Mutational analysis of a minibinder against a HEAT repeat domain-containing protein

The target is a HEAT repeat domain-containing protein from Eubacteriales.

Target sequence: MLFSKKTPEEKMEKLVHRKAWGELSEYMFKDKEHKIALAQALGTSETEEAIDLLMELVESKDQDILEAACESLKKVGDDHNTTELLRILQTIPEENEPLRKKISETIQVLHKRG

Starting binder sequence: MSEKEEKLKKLEEIRSLLARPHRKIKIGIMLLKLAARRSGSPKSEELQKMADELMEKVSEIFKVAFEIVKELEKLV

Predicted structure:
């Protein structure tokens, strides 16, 4: 056998290709490293299911997870996603400028795509 | 803020309030389907089909909700 066990990132990317949304959704209950990898893998799919999972990851409001999810949303999201991103932005304290800027940047990118 | 702008802002808030539960319900159904597949039961395929049908029904319900919001936006 030429390959041993896949890395979590490689496994998630194959699951996205296969549209295995249940298995991908299970990562939402795992640790931060898995959620960041999930966010990155979801950025390879322009599907409603991938975008749904990305929006769940943004809602975690963890800085690293949210940033990875926003980067993927810039790739695969569209203008329909901006309404809920605005709601999430309103829930982030004004003093957390880096997160607020990341979401605002993402909203602007998605508006231009629409 | 004008009356038109205030009404549109409220409709956007309603849209968001609908979108969030819709997303969470869809994810729950995806997990139900996975649980059915992993059950090892003779009913596995039947339960997976039920989850697919549930997903379709949920989509139909929320499509109507979003259509109502869209029509209300046109009236503003």

All structures and binding effects described here are computed rather than measured.

The first mutant combines R15K and A19Q in the binder's first helix, where R15 has no lasting target contact and A19 grazes target E84. In our computational screen, the pair is predicted to strengthen binding, and the mutant becomes the running best. Q19 rests against target E84, while K15 brushes target T83. Glutamine probably covers surface that alanine cannot reach, although neither mutation is tested alone.

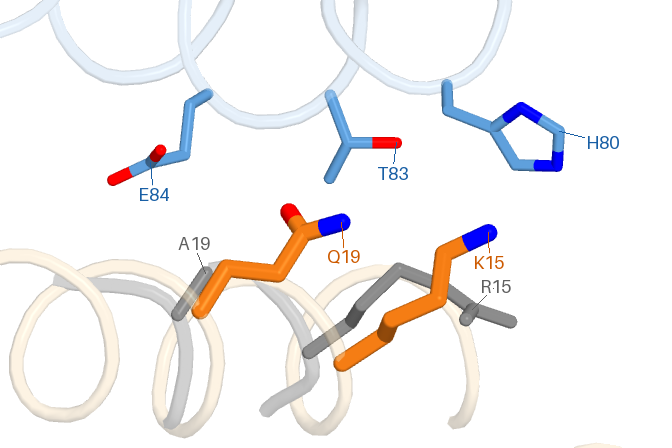
A19Q and R15K near target H80, T83 and E84, with old side chains gray, new ones orange and target residues blue. Dashes in these pictures mark polar contacts in a single prediction; a bond that most other predictions lack is treated as absent in the text.

K15Q and L17W replace the lysine brushing target T83 and a leucine with no stable partner. In their presence, predicted binding appears diminished, and both are discarded. Neither new residue settles against the target, and binder E12 loses its hydrogen bond to target T83. These small changes do not clearly explain the result.

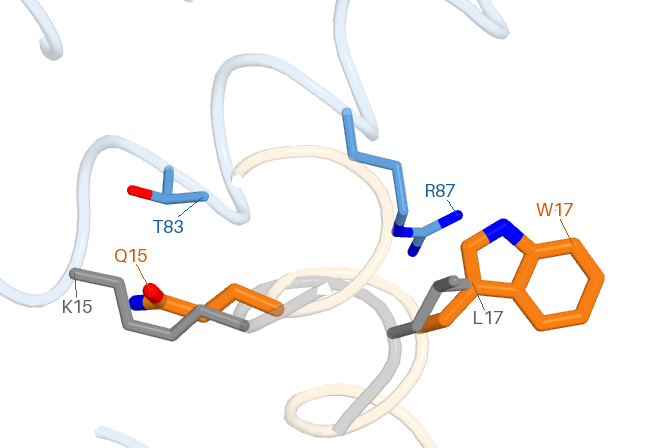
K15Q and L17W near target T83 and R87.

Binder I27 lies against target L53 and E56, and binder L31 against target S25, E26 and F29. The mutant carrying I27R and L31T is computationally classified as strongly affinity-reducing and is dropped. No reliable bound arrangement emerges. Polar replacements probably suit the hydrophobic surface of target L53 and F29 poorly.

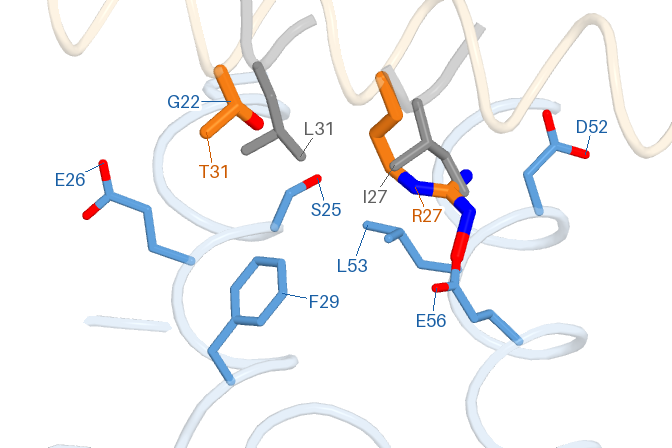
I27R and L31T near target S25, E26, F29, L53 and E56.

R20Q replaces an arginine that forms a salt bridge with target E59 and a backbone hydrogen bond with target E84, while L34V shortens a leucine touching target G22, E23 and E26. This variant is predicted to engage the target less strongly than the running best does and is not kept. Q20 hydrogen-bonds to target E59 and meets target R87, while V34 no longer reaches target E26. Reduced packing by valine may contribute, but the two effects are not separated.

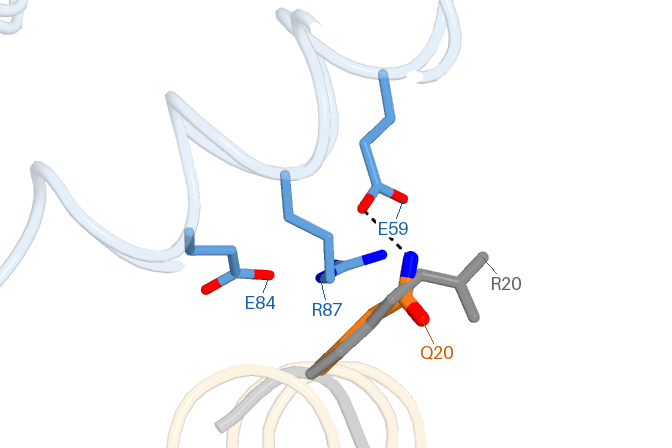
R20Q near target E59, E84 and R87.

The next mutant carries E12N, L17Q and Q19H. Beforehand, binder E12 hydrogen-bonds to target T83, L17 has no regular partner, and Q19 rests on target E84. With these mutations, the binder is expected to bind less tightly, so the running best stands. N12 only skims target T83, Q17 makes no lasting contact, and H19 stays against target E84. The rigid histidine ring may fit less well than glutamine, though the contacts identify no single cause.

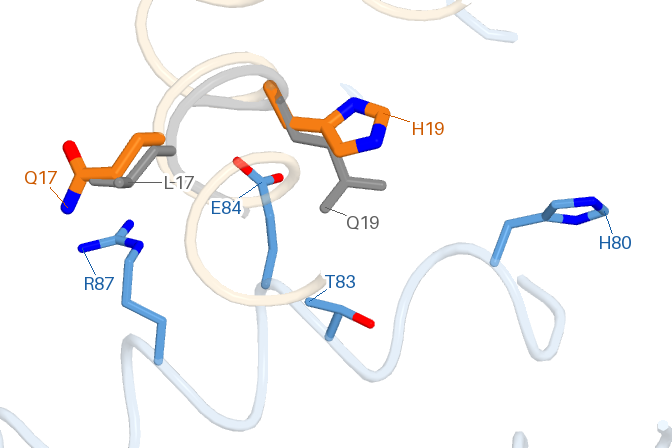
Q19H and L17Q near target H80, T83, E84 and R87.

E12P and M30Q alter the glutamate bonded to target T83 and a methionine lying against target W21 and E49. Together they have a roughly neutral influence on predicted binding and are not retained. P12 grazes target T83, Q30 keeps only target W21, and binder I27 gains contact with target D52. The E12 hydrogen bond thus seems dispensable, unless the other changes offset its loss.

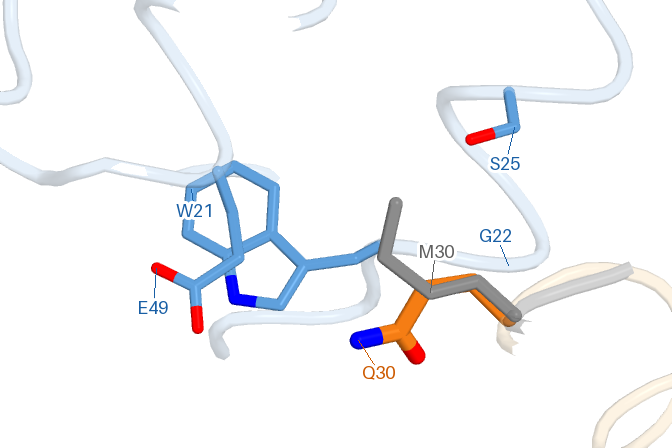
M30Q near target W21 and E49.

K24E reverses the charge of a lysine paired with target E56 and E59, and M30L replaces the methionine beside target W21 and E49. In our screen, the combination is predicted to weaken binding greatly and is rejected. The binder cannot be placed on the target with confidence. Repulsion between E24 and the target glutamates is a likely cause, although M30L may contribute.

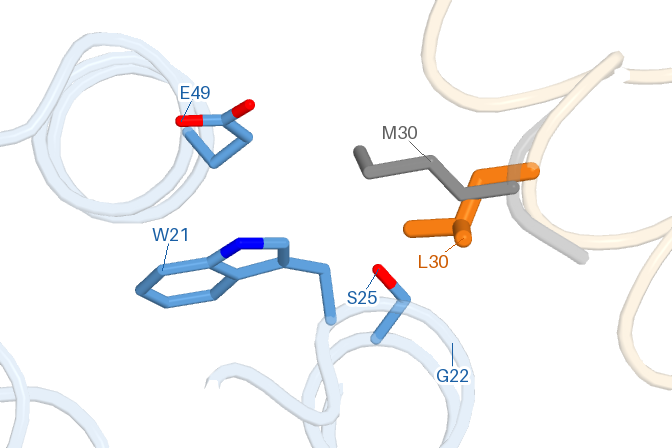
M30L overlaid on the earlier design's pose, near target W21 and E49.

L17Q and L75E replace a leucine in each of the binder's first and second helices, neither in sustained contact with the target. In their presence, modelled binding appears essentially unaffected, and the running best is unchanged. Neither new residue engages the target, which probably explains why polar side chains are tolerated.

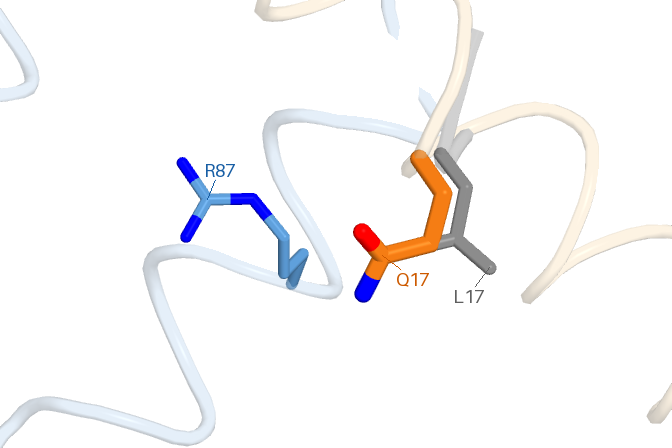
L17Q near target R87.

Binder S16 hydrogen-bonds to target R87. Binder R23 lies along target D52, M55 and E56 and forms salt bridges with target E56, E59 and E84. The mutant with S16Q and R23Y is classified by prediction as sharply affinity-reducing and is discarded. Q16 touches target T83 and R87 without the hydrogen bond. Y23 preserves the packing and hydrogen-bonds to target E59 and E84, and binder Q19 and K24 add contacts. Extra packing apparently cannot replace a positive charge in this acidic cluster, the serine hydrogen bond, or both.

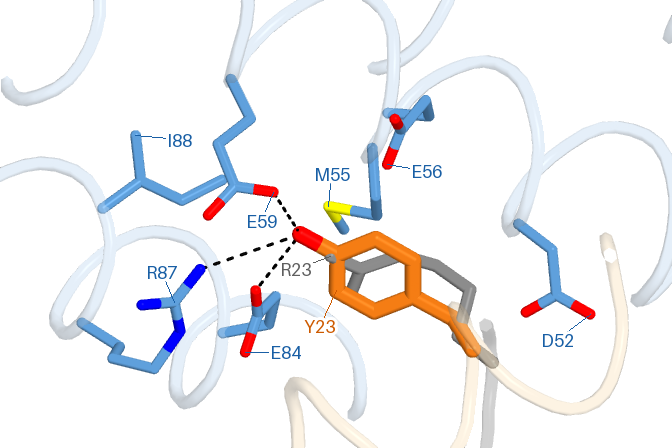
R23Y among target D52, M55, E56, E59 and E84.

M30W enlarges the residue against target W21 and E49, while I61T changes a second-helix residue with no persistent target contact. This variant is predicted to engage the target more strongly than the running best does, and both mutations are carried forward. W30 keeps both partners and also reaches target L53, whereas T61 stays off the interface. The broad indole ring plausibly covers more hydrophobic surface, though an indirect effect of I61T is not excluded.

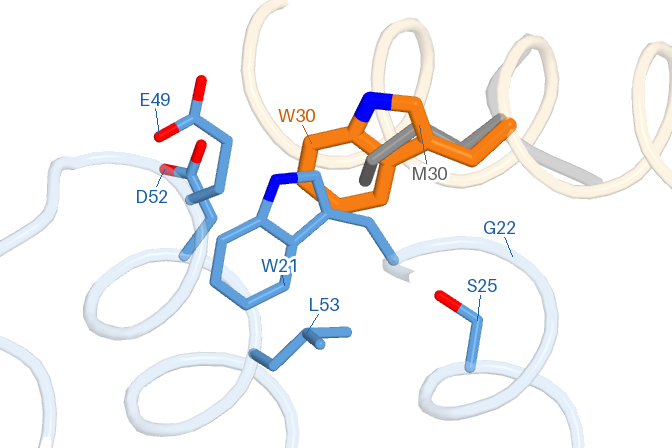
M30W near target W21, E49 and L53.

E13M, K15R and L31E come next. Binder E13 and K15 lightly touch target R87 and T83, respectively, and L31 sits against target S25, E26 and F29. With these mutations, the binder is expected to bind far less tightly, and none is kept. M13 has no stable contact, R15 leans on target T83, and E31 hydrogen-bonds to target S25 but lies near target E26. Exchanging hydrophobic packing for like-charge repulsion is probably the main cost.

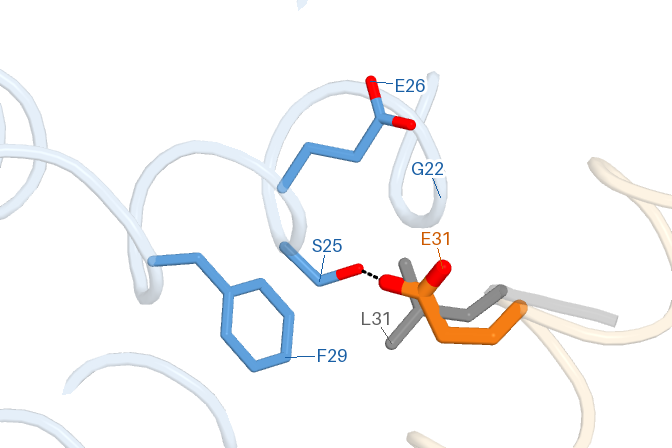
L31E near target S25, E26 and F29.

K15R, L17Q and R20V replace the lysine grazing target T83, an unengaged leucine and the arginine paired with target E59. The combination favors binding in the prediction and becomes the running best. V20 sits against target E84, Q17 brushes target R87, and R15 has no lasting contact. The R20 salt bridge is evidently not essential. A small, uncharged residue may be a better neighbor for the positive target R87, although R20V is not tested alone.

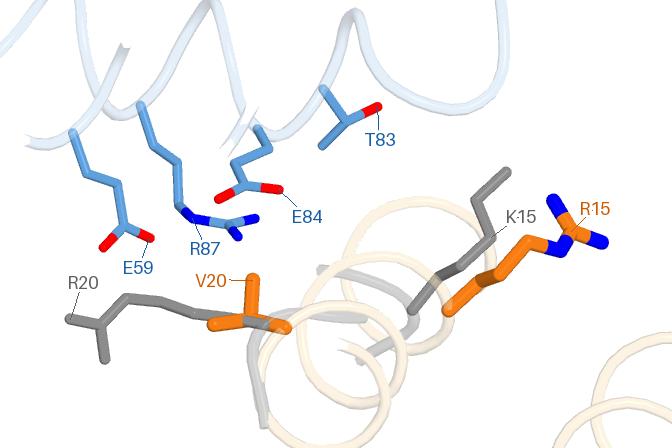
R20V and K15R near target E59, T83, E84 and R87.

E13Y, Q19M and R38Y alter three polar contacts: binder E13 now forms a salt bridge with target R87, Q19 hydrogen-bonds to the backbone of target H80, and R38 pairs with target E26. Our screen predicts that the set weakens binding substantially, and it is dropped. All three interactions vanish, leaving only glancing contacts from M19 and Y38, and binder S16 no longer rests on target T83. These polar links probably matter collectively.

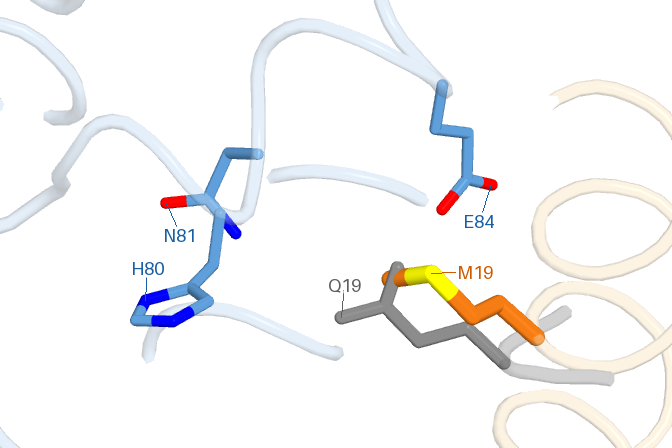
Q19M near target H80, N81 and E84.

R23K changes the arginine bridging target E56, E59 and E84, and W30E changes the tryptophan covering target W21, E49 and L53. In their presence, predicted binding appears greatly diminished, and the running best stands. No dependable model of the complex results. Lysine may not span the acidic cluster as arginine does, and glutamate would bring negative charge toward target E49 while giving up aromatic packing.

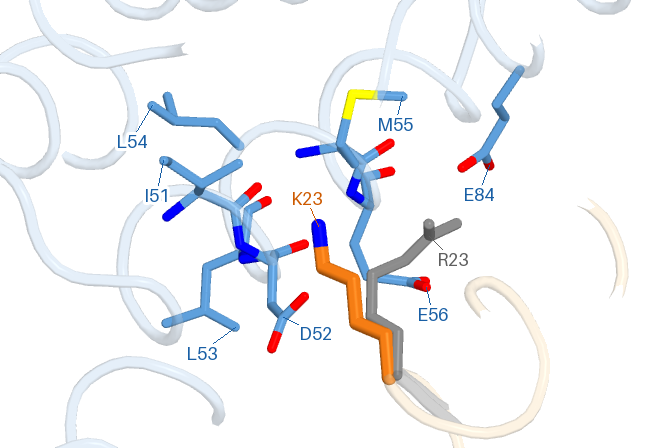
R23K overlaid on the earlier design's pose, near target D52, M55, E56 and E84.

Q17L, V20R and W30M restore starting residues where Q17 brushes target R87, V20 meets target E84, and W30 covers target W21, E49 and L53. The mutant's computed classification is strongly affinity-reducing, and it is rejected. L17 disengages, M30 touches only target W21, and R20 regains target E59 but sits near the like-charged target R87. Binder E12 and S16 also lose packing against target T83, and S16 its bond to target R87. Both repulsion and reduced hydrophobic coverage plausibly contribute.

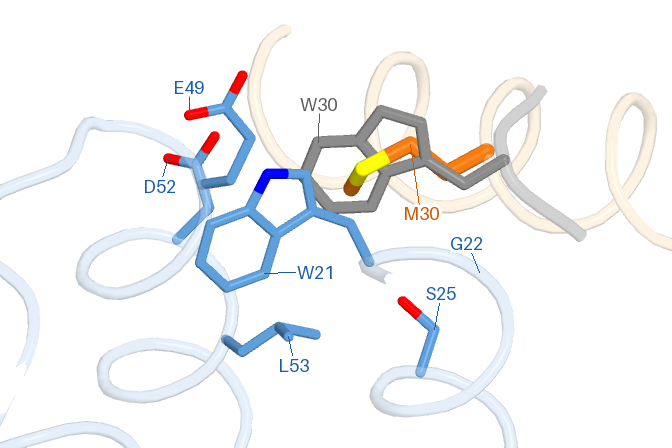
W30M near target W21, E49 and L53.

E13L, Q17Y and K26G replace the glutamate paired with target R87, the glutamine brushing that arginine, and a lysine bridging target E48 and D52. This variant is predicted to engage the target much less strongly than the running best does and is discarded. L13 and Y17 only skim target R87, G26 has no stable partner, and binder Q19 loses its bond to target H80. The missing salt bridges are a likely cause, and glycine may also destabilize the helix.

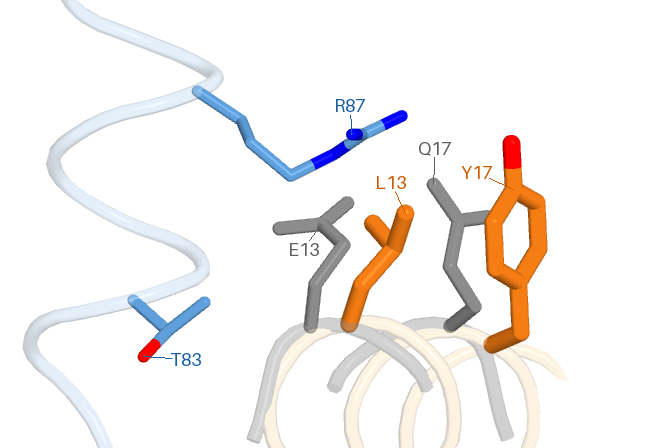
E13L and Q17Y near target T83 and R87.

The best design overall carries L17Q, A19Q, R20V, M30W and I61T, with position 15 back at arginine. It is predicted to bind far better than the starting binder, and its interface is modelled with confidence.

Final binder sequence: MSEKEEKLKKLEEIRSQLQVPHRKIKIGIWLLKLAARRSGSPKSEELQKMADELMEKVSETFKVAFEIVKELEKLV

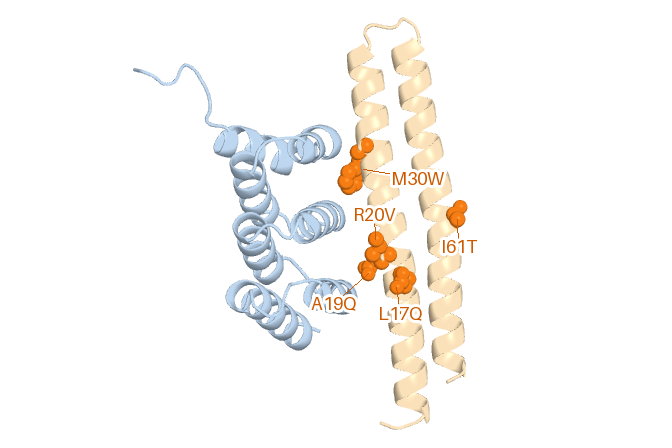
The final complex, with the target pale blue, the binder pale orange and side chains that differ from the start as orange spheres.

The predictions favor a binder whose first helix meets this largely acidic surface with positive charges surrounding a hydrophobic strip. Binder R23 and K24 serve the cluster around target E56 and E59, K26 pairs with target E48 and D52, and R37 and R38 pair with target E23 and E26, respectively. Binder I27, W30, L31 and L34 form the strip, which covers target W21, F29, L53 and their neighbors, with a large aromatic preferred at position 30.

Near target H80, T83, E84 and R87, the favored binder residues are instead an acidic E13, hydrogen-bonding S16 and Q19, and a compact, uncharged V20. The predictions disfavor acidic residues at binder positions 24, 30 and 31, polar replacements at 27 and 31, substitution of R23, and removal of the salt bridges at 13, 26 and 38. Because every mutant combines mutations, these position-by-position preferences remain inferences.